Scientist: The surface this antibody Fv covers is a helix and neighbouring loops on an acyl carrier protein from Paenibacillus.

The target is: MTNEIEKQFIDMLHKELPGIEIEISMETNLIQAGVNSISFIKLVILIENEFNISFDEERLDISYFPTIKDIVGYIESELNKNNSLEKKNG

The starting binder is: VH: EVQLVQSGAEVKKPGSSVKVSCKASGYSFLLGSISWVRQAPGQGLEWMGEIILKNGITYYAQKFQGRVTITADESTSTAYMELSSLRSEDTAVYYCAREVLMVGKFDEYWGQGTLVTVSS VL: NFMLTQPHSVSESPGKTVTISCTRSSGSIGDNSGQWYQQRPGSAPTTVIYRDSNRPSGVPDRFSGSIDSSSNSASLTISGLKTEDEADYYCQSFDDSLDSWVFGGGTKLTVL

Predicted complex (target, then binder):
């Protein structure tokens, strides 16, 4: 569950951003890693494409996601919502 | 192998508009944004704005808000910058640039520049 | 919003060391990643420092960047100056309140 989403997220970063020069972990602080408000939206686009989810408009703010762990937790939450929607439509 | 190729030089009259193109090749359009930076003769660099290519979200420097429009056409991998109500002080070389600066990654590519001359 | 102030020009002899300053007028310069750009006459700018102190591939290690929180400034230091380093240099910082990048006024480096 969490390990699978974490691994997929890290693999996505290395695939989309080859040659990352810092150590990436769940405790990595996004602002300290060079992410600002504009590049955060670019990261959201990568995530939405990789995990086939949509960020809520209210959540398009880096202040909600100090670390990678916070983003991974949000991805898991959104994936669980998609499963609930599929059951209702079925 | 990323390249940014800009449209040719233009001469414009005060009060008119100019639209400069920037065609990107060699890299994934999904990751990209294109920023626009200008430089008047003998002057410094000015950041004008940026567009995130996948979804069209734009950011503009306050100085140019209301006069600049940045757009993109995903099907042709081309970004555009349109500057309206031109004045003589808008005479400058206009650059497009593509940067990836996130999560410890950095790549940078610049177009060759487009000279826009505003004169009567 | 804020301004980034650089000296208009600096000069130094080949083989020596020069430091170009960049002072941010409001907000902490250390809260955002900053860059330094080199521009030779007739050419587009290129980045020599990103994220305050990192060099892109191909930039010589005699280029270094640093942040001084007490003076709210960034510095570009070029050691072992070569005539090819003669160029204009611009610092850049991000404005969180306006979601915008800001360039410094630029510094002309002359190598005599």
């Amino acid at each position: 569950m969490t390990n699978e989403i974490e691994k997929q997220f890290i693999d996505m970063l290395h695939k989309e951003l080859p040659g990352i020069e810092i150590e990436i972990s769940m405790e990595t602080n996004l602002i300290q890693a060079g992410v600002n408000s504009i590049s955060f939206i670019k990261l959201v686009i990568l995530i939405e494409n990789e995990f086939n989810i949509s960020f809520d408009e209210e959540r398009l703010d880096i202040s909600y996601f100090p670390t990678i762990k916070d983003i991974v937790g949000y991805i898991e939450s959104e994936l669980n919502k998609n499963n609930s929607l599929e059951k209702k439509n079925g | 192998e990323v390249q940014l190729v800009q449209s040719g030089a233009e001469v414009k009259k005060p009060g008119s508009s100019v639209k400069v193109s920037c065609k990107a090749s060699g890299y994934s359009f999904l990751l990209g944004s294109i920023s626009w930076v200008r430089q008047a003769p003998g002057q410094g660099l000015e950041w004008m704005g940026e567009i995130i290519l996948k979804n069209g979200i734009t950011y503009y420097a306050q100085k140019f808000q209301g006069r600049v429009t940045i757009t993109a056409d995903e099907s042709t991998s081309t970004a555009y910058m349109e500057l309206s109500s031109l004045r003589s002080e808008d005479t400058a070389v206009y650059y497009c640039a593509r940067e990836v600066l996130m999560v410890g990654k950095f790549d940078e590519y610049w177009g060759q520049g487009t000279l826009v001359t505003v004169s009567s | 919003n804020f301004m980034l102030t650089q000296p208009h020009s600096v000069s130094e002899s080949p083989g020596k060391t020069v430091t170009i300053s960049c002072t941010r007028s409001s907000g902490s310069i250390g809260d955002n990643s900053g860059q330094w750009y080199q521009q030779r006459p007739g050419s587009a700018p290129t980045t020599v420092i990103y994220r305050d102190s990192n060099r892109p591939s191909g930039v010589p290690d005699r280029f270094s960047g640093s942040i001084d929180s007490s003076s709210n400034s960034a510095s570009l230091t070029i050691s072992g100056l070569k005539t090819e380093d003669e160029a204009d240099y611009y610092c850049q910082s991000f404005d969180d309140s306006l979601d915008s990048w800001v360039f410094g006024g630029g510094t002309k480096l002359t190598v005599l």

Colleague: Every structure and binding effect we discuss is a computed prediction, not a measurement. Numbering runs sequentially along each chain. Binder residues are marked VH or VL, and the rest are the target's.

Scientist: VH Leu30 in CDR-H1 grazes Ile45 and Asn49, while VH Glu50 in CDR-H2 touches Ile38 and forms a salt bridge with Lys42. Does changing VH Leu30 to Gln and VH Glu50 to Trp compromise recognition?

Colleague: Yes, predicted recognition is badly compromised, and no reliable pose emerges. Replacing the lysine's charged partner with a bulky ring is a plausible cause, though the edits aren't separated.

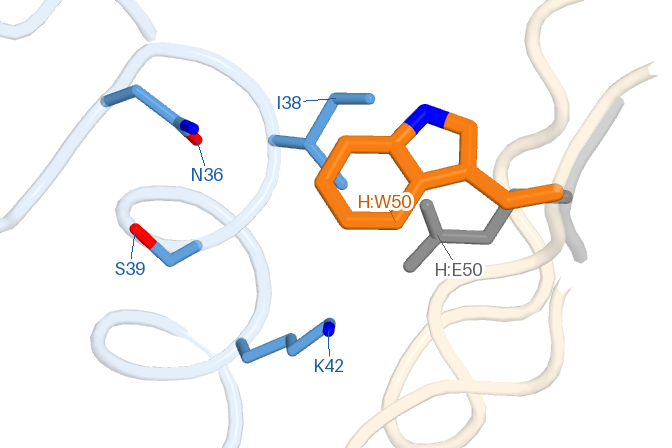
VH Glu50 to Trp is overlaid on the earlier pose near Ile38 and Lys42, with the old side chain gray, the new orange and target residues blue. In every panel, a dashed line is a polar contact in that particular model; the description keeps to bonds found in a majority of the models.

Scientist: VH Leu31 in CDR-H1 contacts Glu16 and Leu46, and VH Met102 in CDR-H3 contacts Leu17 and Leu43. What happens with VH Leu31 to Phe plus VH Met102 to Ile?

Colleague: Predicted binding increases, so this becomes the reference, the best design so far and the base for further edits. The phenylalanine rests on Ile45 and the isoleucine on Lys42. These stiffer hydrophobic side chains may fit the helix better, but neither earns credit alone.

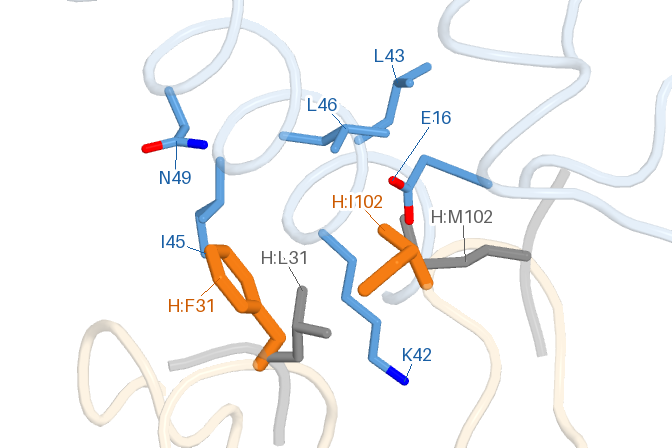
VH Leu31 to Phe and VH Met102 to Ile appear in the new pose near Lys42, Ile45 and Leu46.

Scientist: VH Ser33 hydrogen-bonds to Lys42, VH Ile52 lies against Ile41 and Lys42, and VH Gly104 has no lasting contact. Is a variant with VH Ser33 to Asn, VH Ile52 to Leu and VH Gly104 to Ala better, worse or the same?

Colleague: Far worse in the prediction, with no dependable pose. The first two edits may crowd Lys42, or alanine may restrict the CDR-H3 backbone.

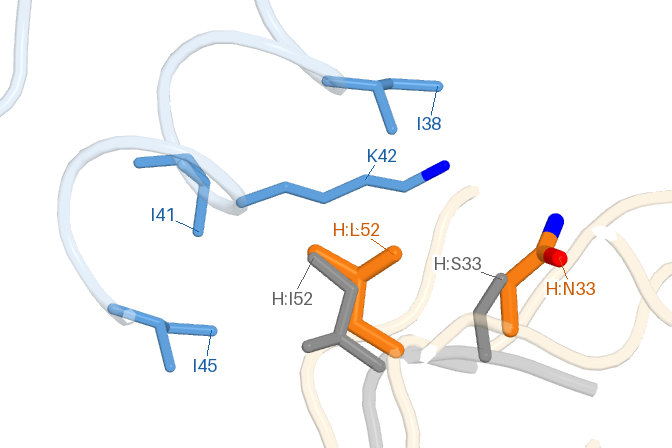
VH Ile52 to Leu and VH Ser33 to Asn are shown with Ile41 and Lys42.

Scientist: VL Phe94 in CDR-L3 sits against Asn36 and Ile38. Your verdict on VL Phe94 to Lys: tighter, looser or the same?

Colleague: Much looser, as modelled, and the placement is uncertain. A flexible, charged side chain is probably a poor substitute for a ring covering hydrophobic Ile38.

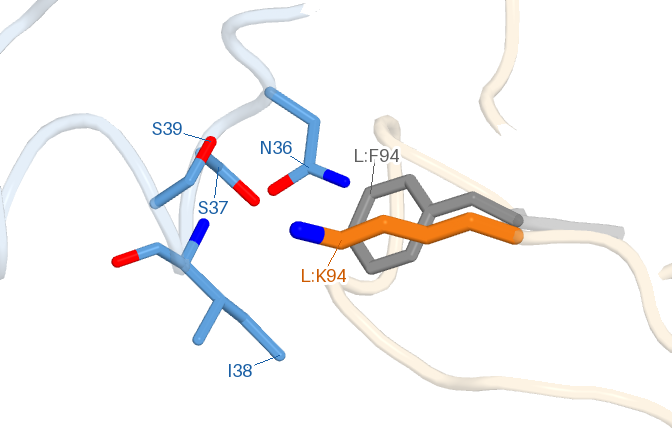
VL Phe94 to Lys is overlaid on the earlier pose beside Asn36 and Ile38.

Scientist: VH Tyr59 in CDR-H2 also leans on Ile38. Is binding up, down or flat after VH Tyr59 to Val?

Colleague: Sharply down, by prediction, with no trustworthy pose. Valine is hydrophobic, but likely offers too little surface to replace the ring.

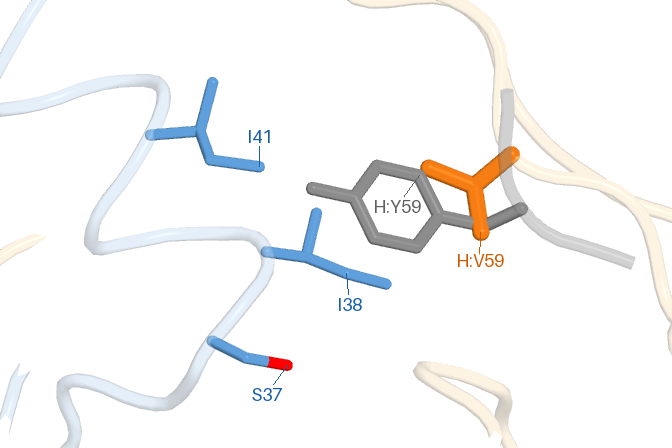
VH Tyr59 to Val is shown with Ser37, Ile38 and Ile41.

Scientist: VH Asn55 in CDR-H2 touches Ile45, VH Phe106 in CDR-H3 has no stable contact, and VL Phe94 meets Asn36 and Ile38. Hypothetically, would changing all three to Tyr make binding worse or better?

Colleague: Better, as computed, and this becomes the reference. VH Tyr55 reaches Ile45, Glu57 and Leu60 and hydrogen-bonds to Glu48. VH Tyr106 gains no contact, and VL Tyr94 keeps the same partners.

The pose shifts, so VH Lys54 forms a salt bridge with Glu48, VH Phe31 meets Asn49 and VH Ile57 meets Ile41, while VH Ser33 and VH Ile102 lose their contacts with Lys42. The broader CDR-H2 footprint may explain the gain, although the edits come together.

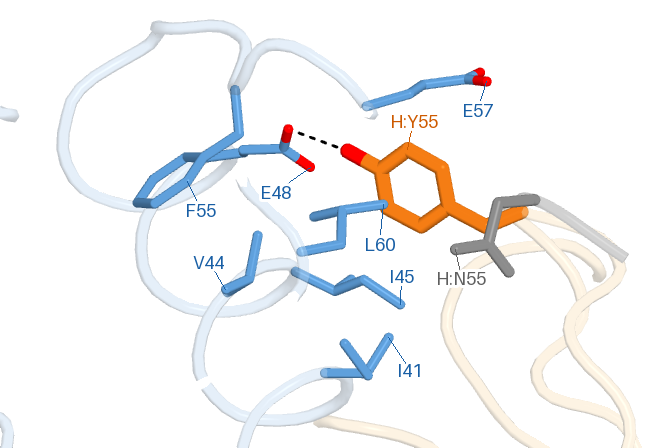
VH Asn55 to Tyr appears in the new pose among Ile45, Glu48, Glu57 and Leu60.

Scientist: VH Glu50 still pairs with Lys42, and VH Tyr59 with Ile38. Does VH Glu50 to Leu with VH Tyr59 to Val compromise recognition?

Colleague: Yes, severely, in the prediction. Leucine finds no steady partner. Valine still touches Ile38, but VL Tyr94 no longer does, and VL Arg51 trades Leu17 for a salt bridge with Glu16. Losing the Lys42 pairing probably hurts, though the valine alone is already costly in an earlier variant.

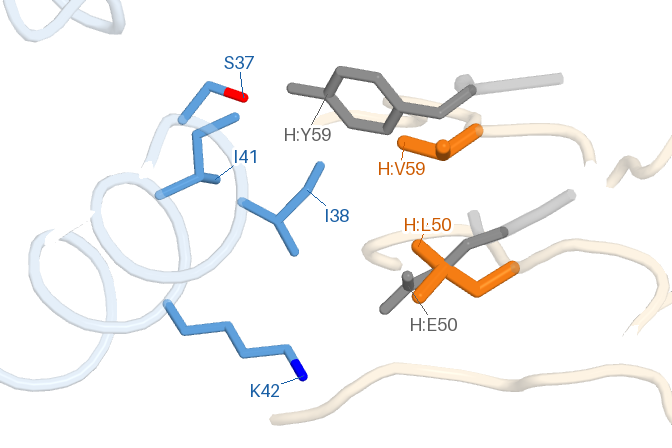
VH Glu50 to Leu and VH Tyr59 to Val are shown with Ile38 and Lys42.

Scientist: VL Arg51 in CDR-L2 lies along Leu17. What happens with VL Arg51 to Phe?

Colleague: Predicted binding decreases greatly. The ring touches Glu16, Leu17 and Pro18, so the contacts don't explain the loss. Perhaps this edge, with its acidic glutamate and backbone carbonyls, prefers a flexible, positive hydrogen-bond donor.

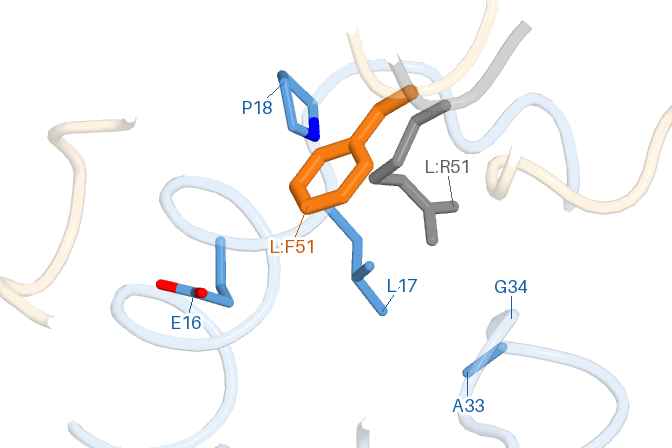
VL Arg51 to Phe is shown beside Glu16, Leu17 and Pro18.

Scientist: Take VH Glu50 to Gly alone, again at the salt bridge with Lys42. Better, worse or the same as the reference?

Colleague: Worse, as modelled. Glycine makes no stable contact, VL Tyr94 loses Ile38 and VL Arg51 moves from Leu17 to Glu16. New contacts elsewhere, such as VH Tyr55 resting on Glu48, don't compensate. This isolated edit suggests that the glutamate's charge pairing matters.

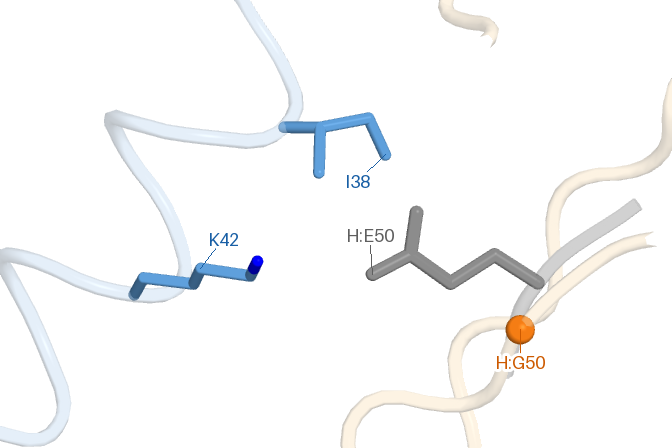
VH Glu50 to Gly is shown with Ile38 and Lys42.

Scientist: VH Ile57 contacts Ile41, VH Tyr59 contacts Ile38, and VH Leu101 in CDR-H3 spans Lys42, Ile45 and Leu46. Your verdict on VH Ile57 to Asp, VH Tyr59 to Trp and VH Leu101 to Gln together?

Colleague: Much looser, by prediction, with no credible pose. Polar groups probably suit this hydrophobic helix face poorly, and tryptophan may be too large, but the blame can't be divided.

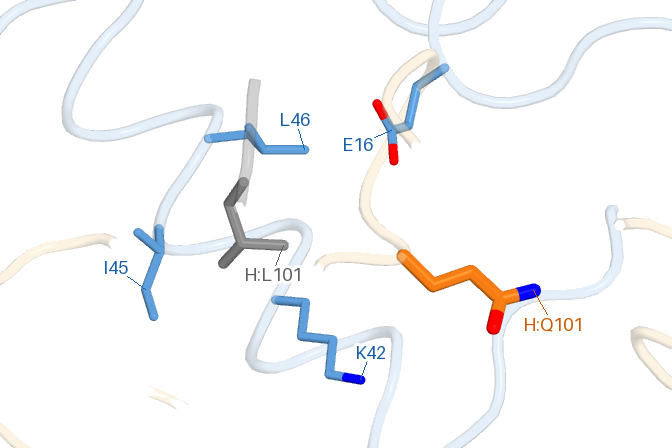
VH Leu101 to Gln is overlaid on the earlier pose near Lys42, Ile45 and Leu46.

Scientist: VL Asn54 in CDR-L2 rests on Pro18, and VL Tyr94 on Asn36 and Ile38. Up, down or flat after VL Asn54 to Gln and VL Tyr94 to Ser?

Colleague: Far down, as computed, and the pose is unreliable. Losing the ring beside Ile38 is a likely cause, echoing the lysine variant, though the longer glutamine may contribute.

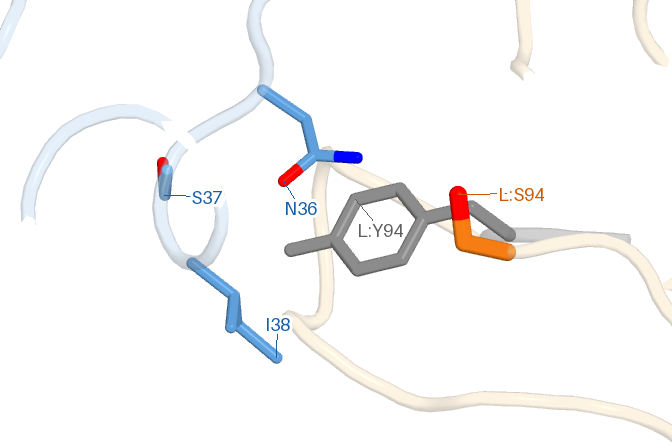
VL Tyr94 to Ser is overlaid on the earlier pose near Asn36 and Ile38.

Scientist: VH Phe31 touches Asn49, VH Ile52 touches Ile41, and VH Ile102 only brushes Glu16 and Leu46. Would VH Phe31 to His, VH Ile52 to Phe and VH Ile102 to Phe make binding worse or better?

Colleague: Much worse, in the prediction. The histidine merely grazes Asn49, and VH Phe102 stays marginal. VH Phe52 spreads across Ile38, Ile41 and Lys42, while VH Glu50 loses its salt bridge and VH Ile57 loses Ile41. That ring may be displacing useful neighbours, though it isn't tested alone.

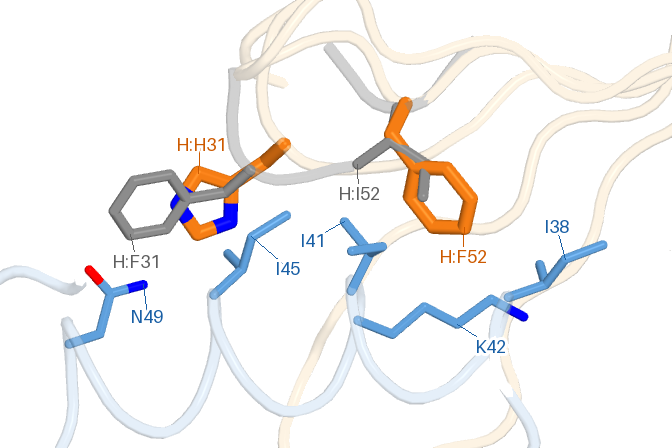
VH Ile52 to Phe and VH Phe31 to His are shown with Ile41, Lys42 and Asn49.

Scientist: VL Tyr94 lies against Asn36 and Ile38. Does VL Tyr94 to Phe, restoring the starting residue, compromise recognition?

Colleague: No, predicted recognition improves, and this becomes the reference. The ring keeps the same partners, so they don't explain it, but the hydroxyl may be costly to bury. The earlier gain from the three tyrosines therefore probably comes from the VH edits.

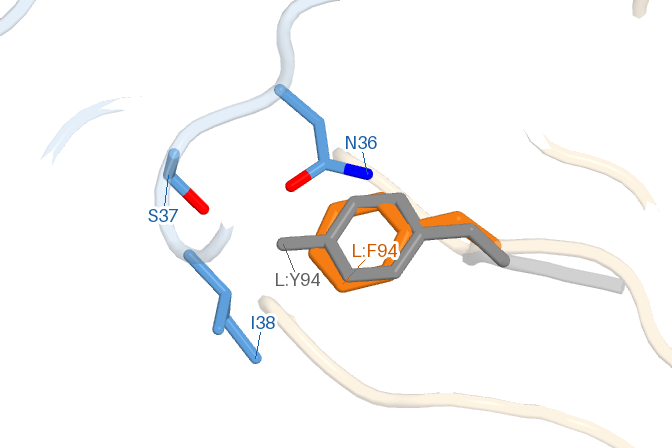
VL Tyr94 to Phe is shown with Asn36, Ser37 and Ile38.

Scientist: In this reference VH Ser33 hydrogen-bonds to Lys42, VL Asp31 in CDR-L1 skims Gly34, and VL Phe94 covers Asn36 and Ile38. What happens with VH Ser33 to Ile, VL Asp31 to Glu and VL Phe94 to Ser?

Colleague: Modelled binding decreases steeply. The isoleucine meets Lys42 and Ile45, the glutamate brushes Asn36, and the serine holds nothing steadily. The pose shifts and, despite some new contacts, VH Glu50 loses its salt bridge while VH Lys54 and VH Tyr55 leave Ile45. Crowding at Lys42 and the missing ring could both contribute.

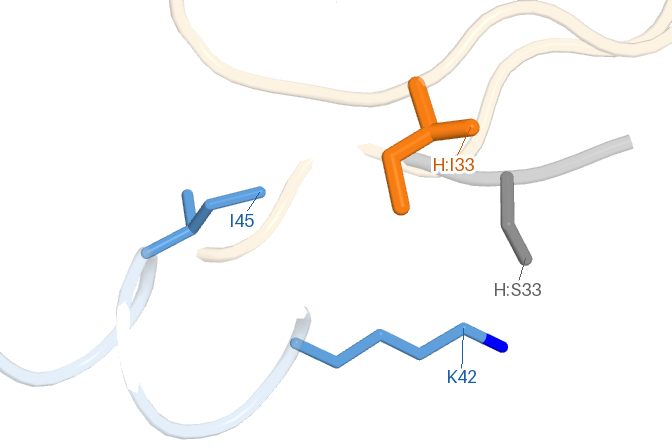
VH Ser33 to Ile is shown beside Lys42 and Ile45.

Scientist: VL Arg51 touches Leu17 and hydrogen-bonds to the backbone of Glu16 and Gly34. VL Phe94 contacts Asn36 and Ile38, which VL Trp101 just brushes. Are VL Arg51 to Leu, VL Phe94 to Tyr and VL Trp101 to Tyr together better, worse or the same?

Colleague: Worse, as predicted. Leucine meets Ala33, VL Tyr94 adds a hydrogen bond to Ser37, and VL Tyr101 makes one to Asn36. But the pose shifts, VH Lys54 and VH Tyr55 lose their bonds to Glu48, and VH Tyr55 leaves Leu60. The new hydrogen bonds apparently don't repay those losses and the arginine's.

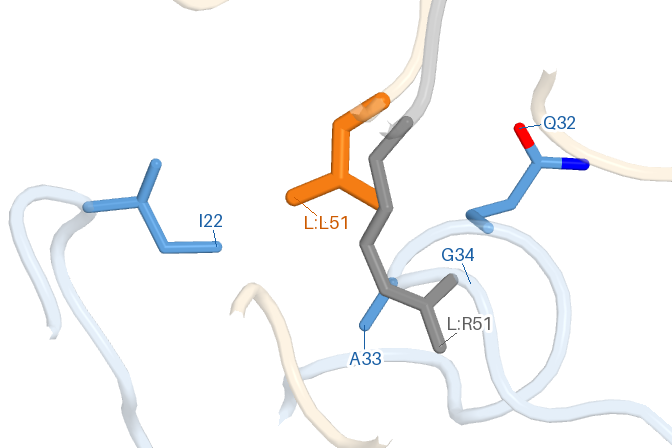
VL Arg51 to Leu appears in the new pose near Ala33 and Gly34.

Scientist: Which design is best overall?

Colleague: The one carrying VH Leu31 to Phe, VH Asn55 to Tyr, VH Met102 to Ile and VH Phe106 to Tyr, with VL as at the start. Its predicted binding is far better than the starting design's, and its modelled interface is confident.

Its sequence is: VH: EVQLVQSGAEVKKPGSSVKVSCKASGYSFLFGSISWVRQAPGQGLEWMGEIILKYGITYYAQKFQGRVTITADESTSTAYMELSSLRSEDTAVYYCAREVLIVGKYDEYWGQGTLVTVSS VL: NFMLTQPHSVSESPGKTVTISCTRSSGSIGDNSGQWYQQRPGSAPTTVIYRDSNRPSGVPDRFSGSIDSSSNSASLTISGLKTEDEADYYCQSFDDSLDSWVFGGGTKLTVL

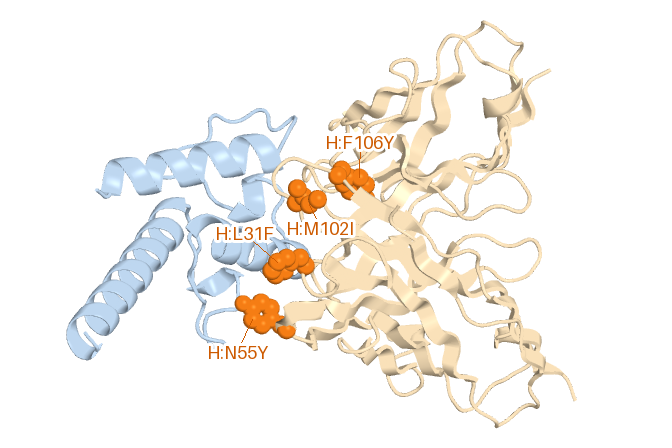
The final complex shows the target in pale blue and the binder in pale orange, with side chains that differ from the start as orange spheres.

Scientist: So what does this target want from a binder?

Colleague: The predictions favor acidic partners for Lys42, namely VH Glu50 and VH Glu99, with small, polar VH Ser33 alongside. Around them, they favor hydrophobic cover for the helix: aromatic VL Phe94 and VH Tyr59 on Ile38, aliphatic VH Ile52 on Ile41, and VH Phe31, VH Tyr55 and VH Leu101 on Ile45. At the edges, VH Lys54 and VH Tyr55 engage Glu48, and VL Arg51 bonds to the target's backbone.

They disfavor removing the charge at VH 50 or VL 51, losing either ring on Ile38, or adding a hydroxyl at VL 94. Less certainly, since those edits come in groups, they argue against extra bulk around Lys42 and polar replacements for the helix's hydrophobic partners.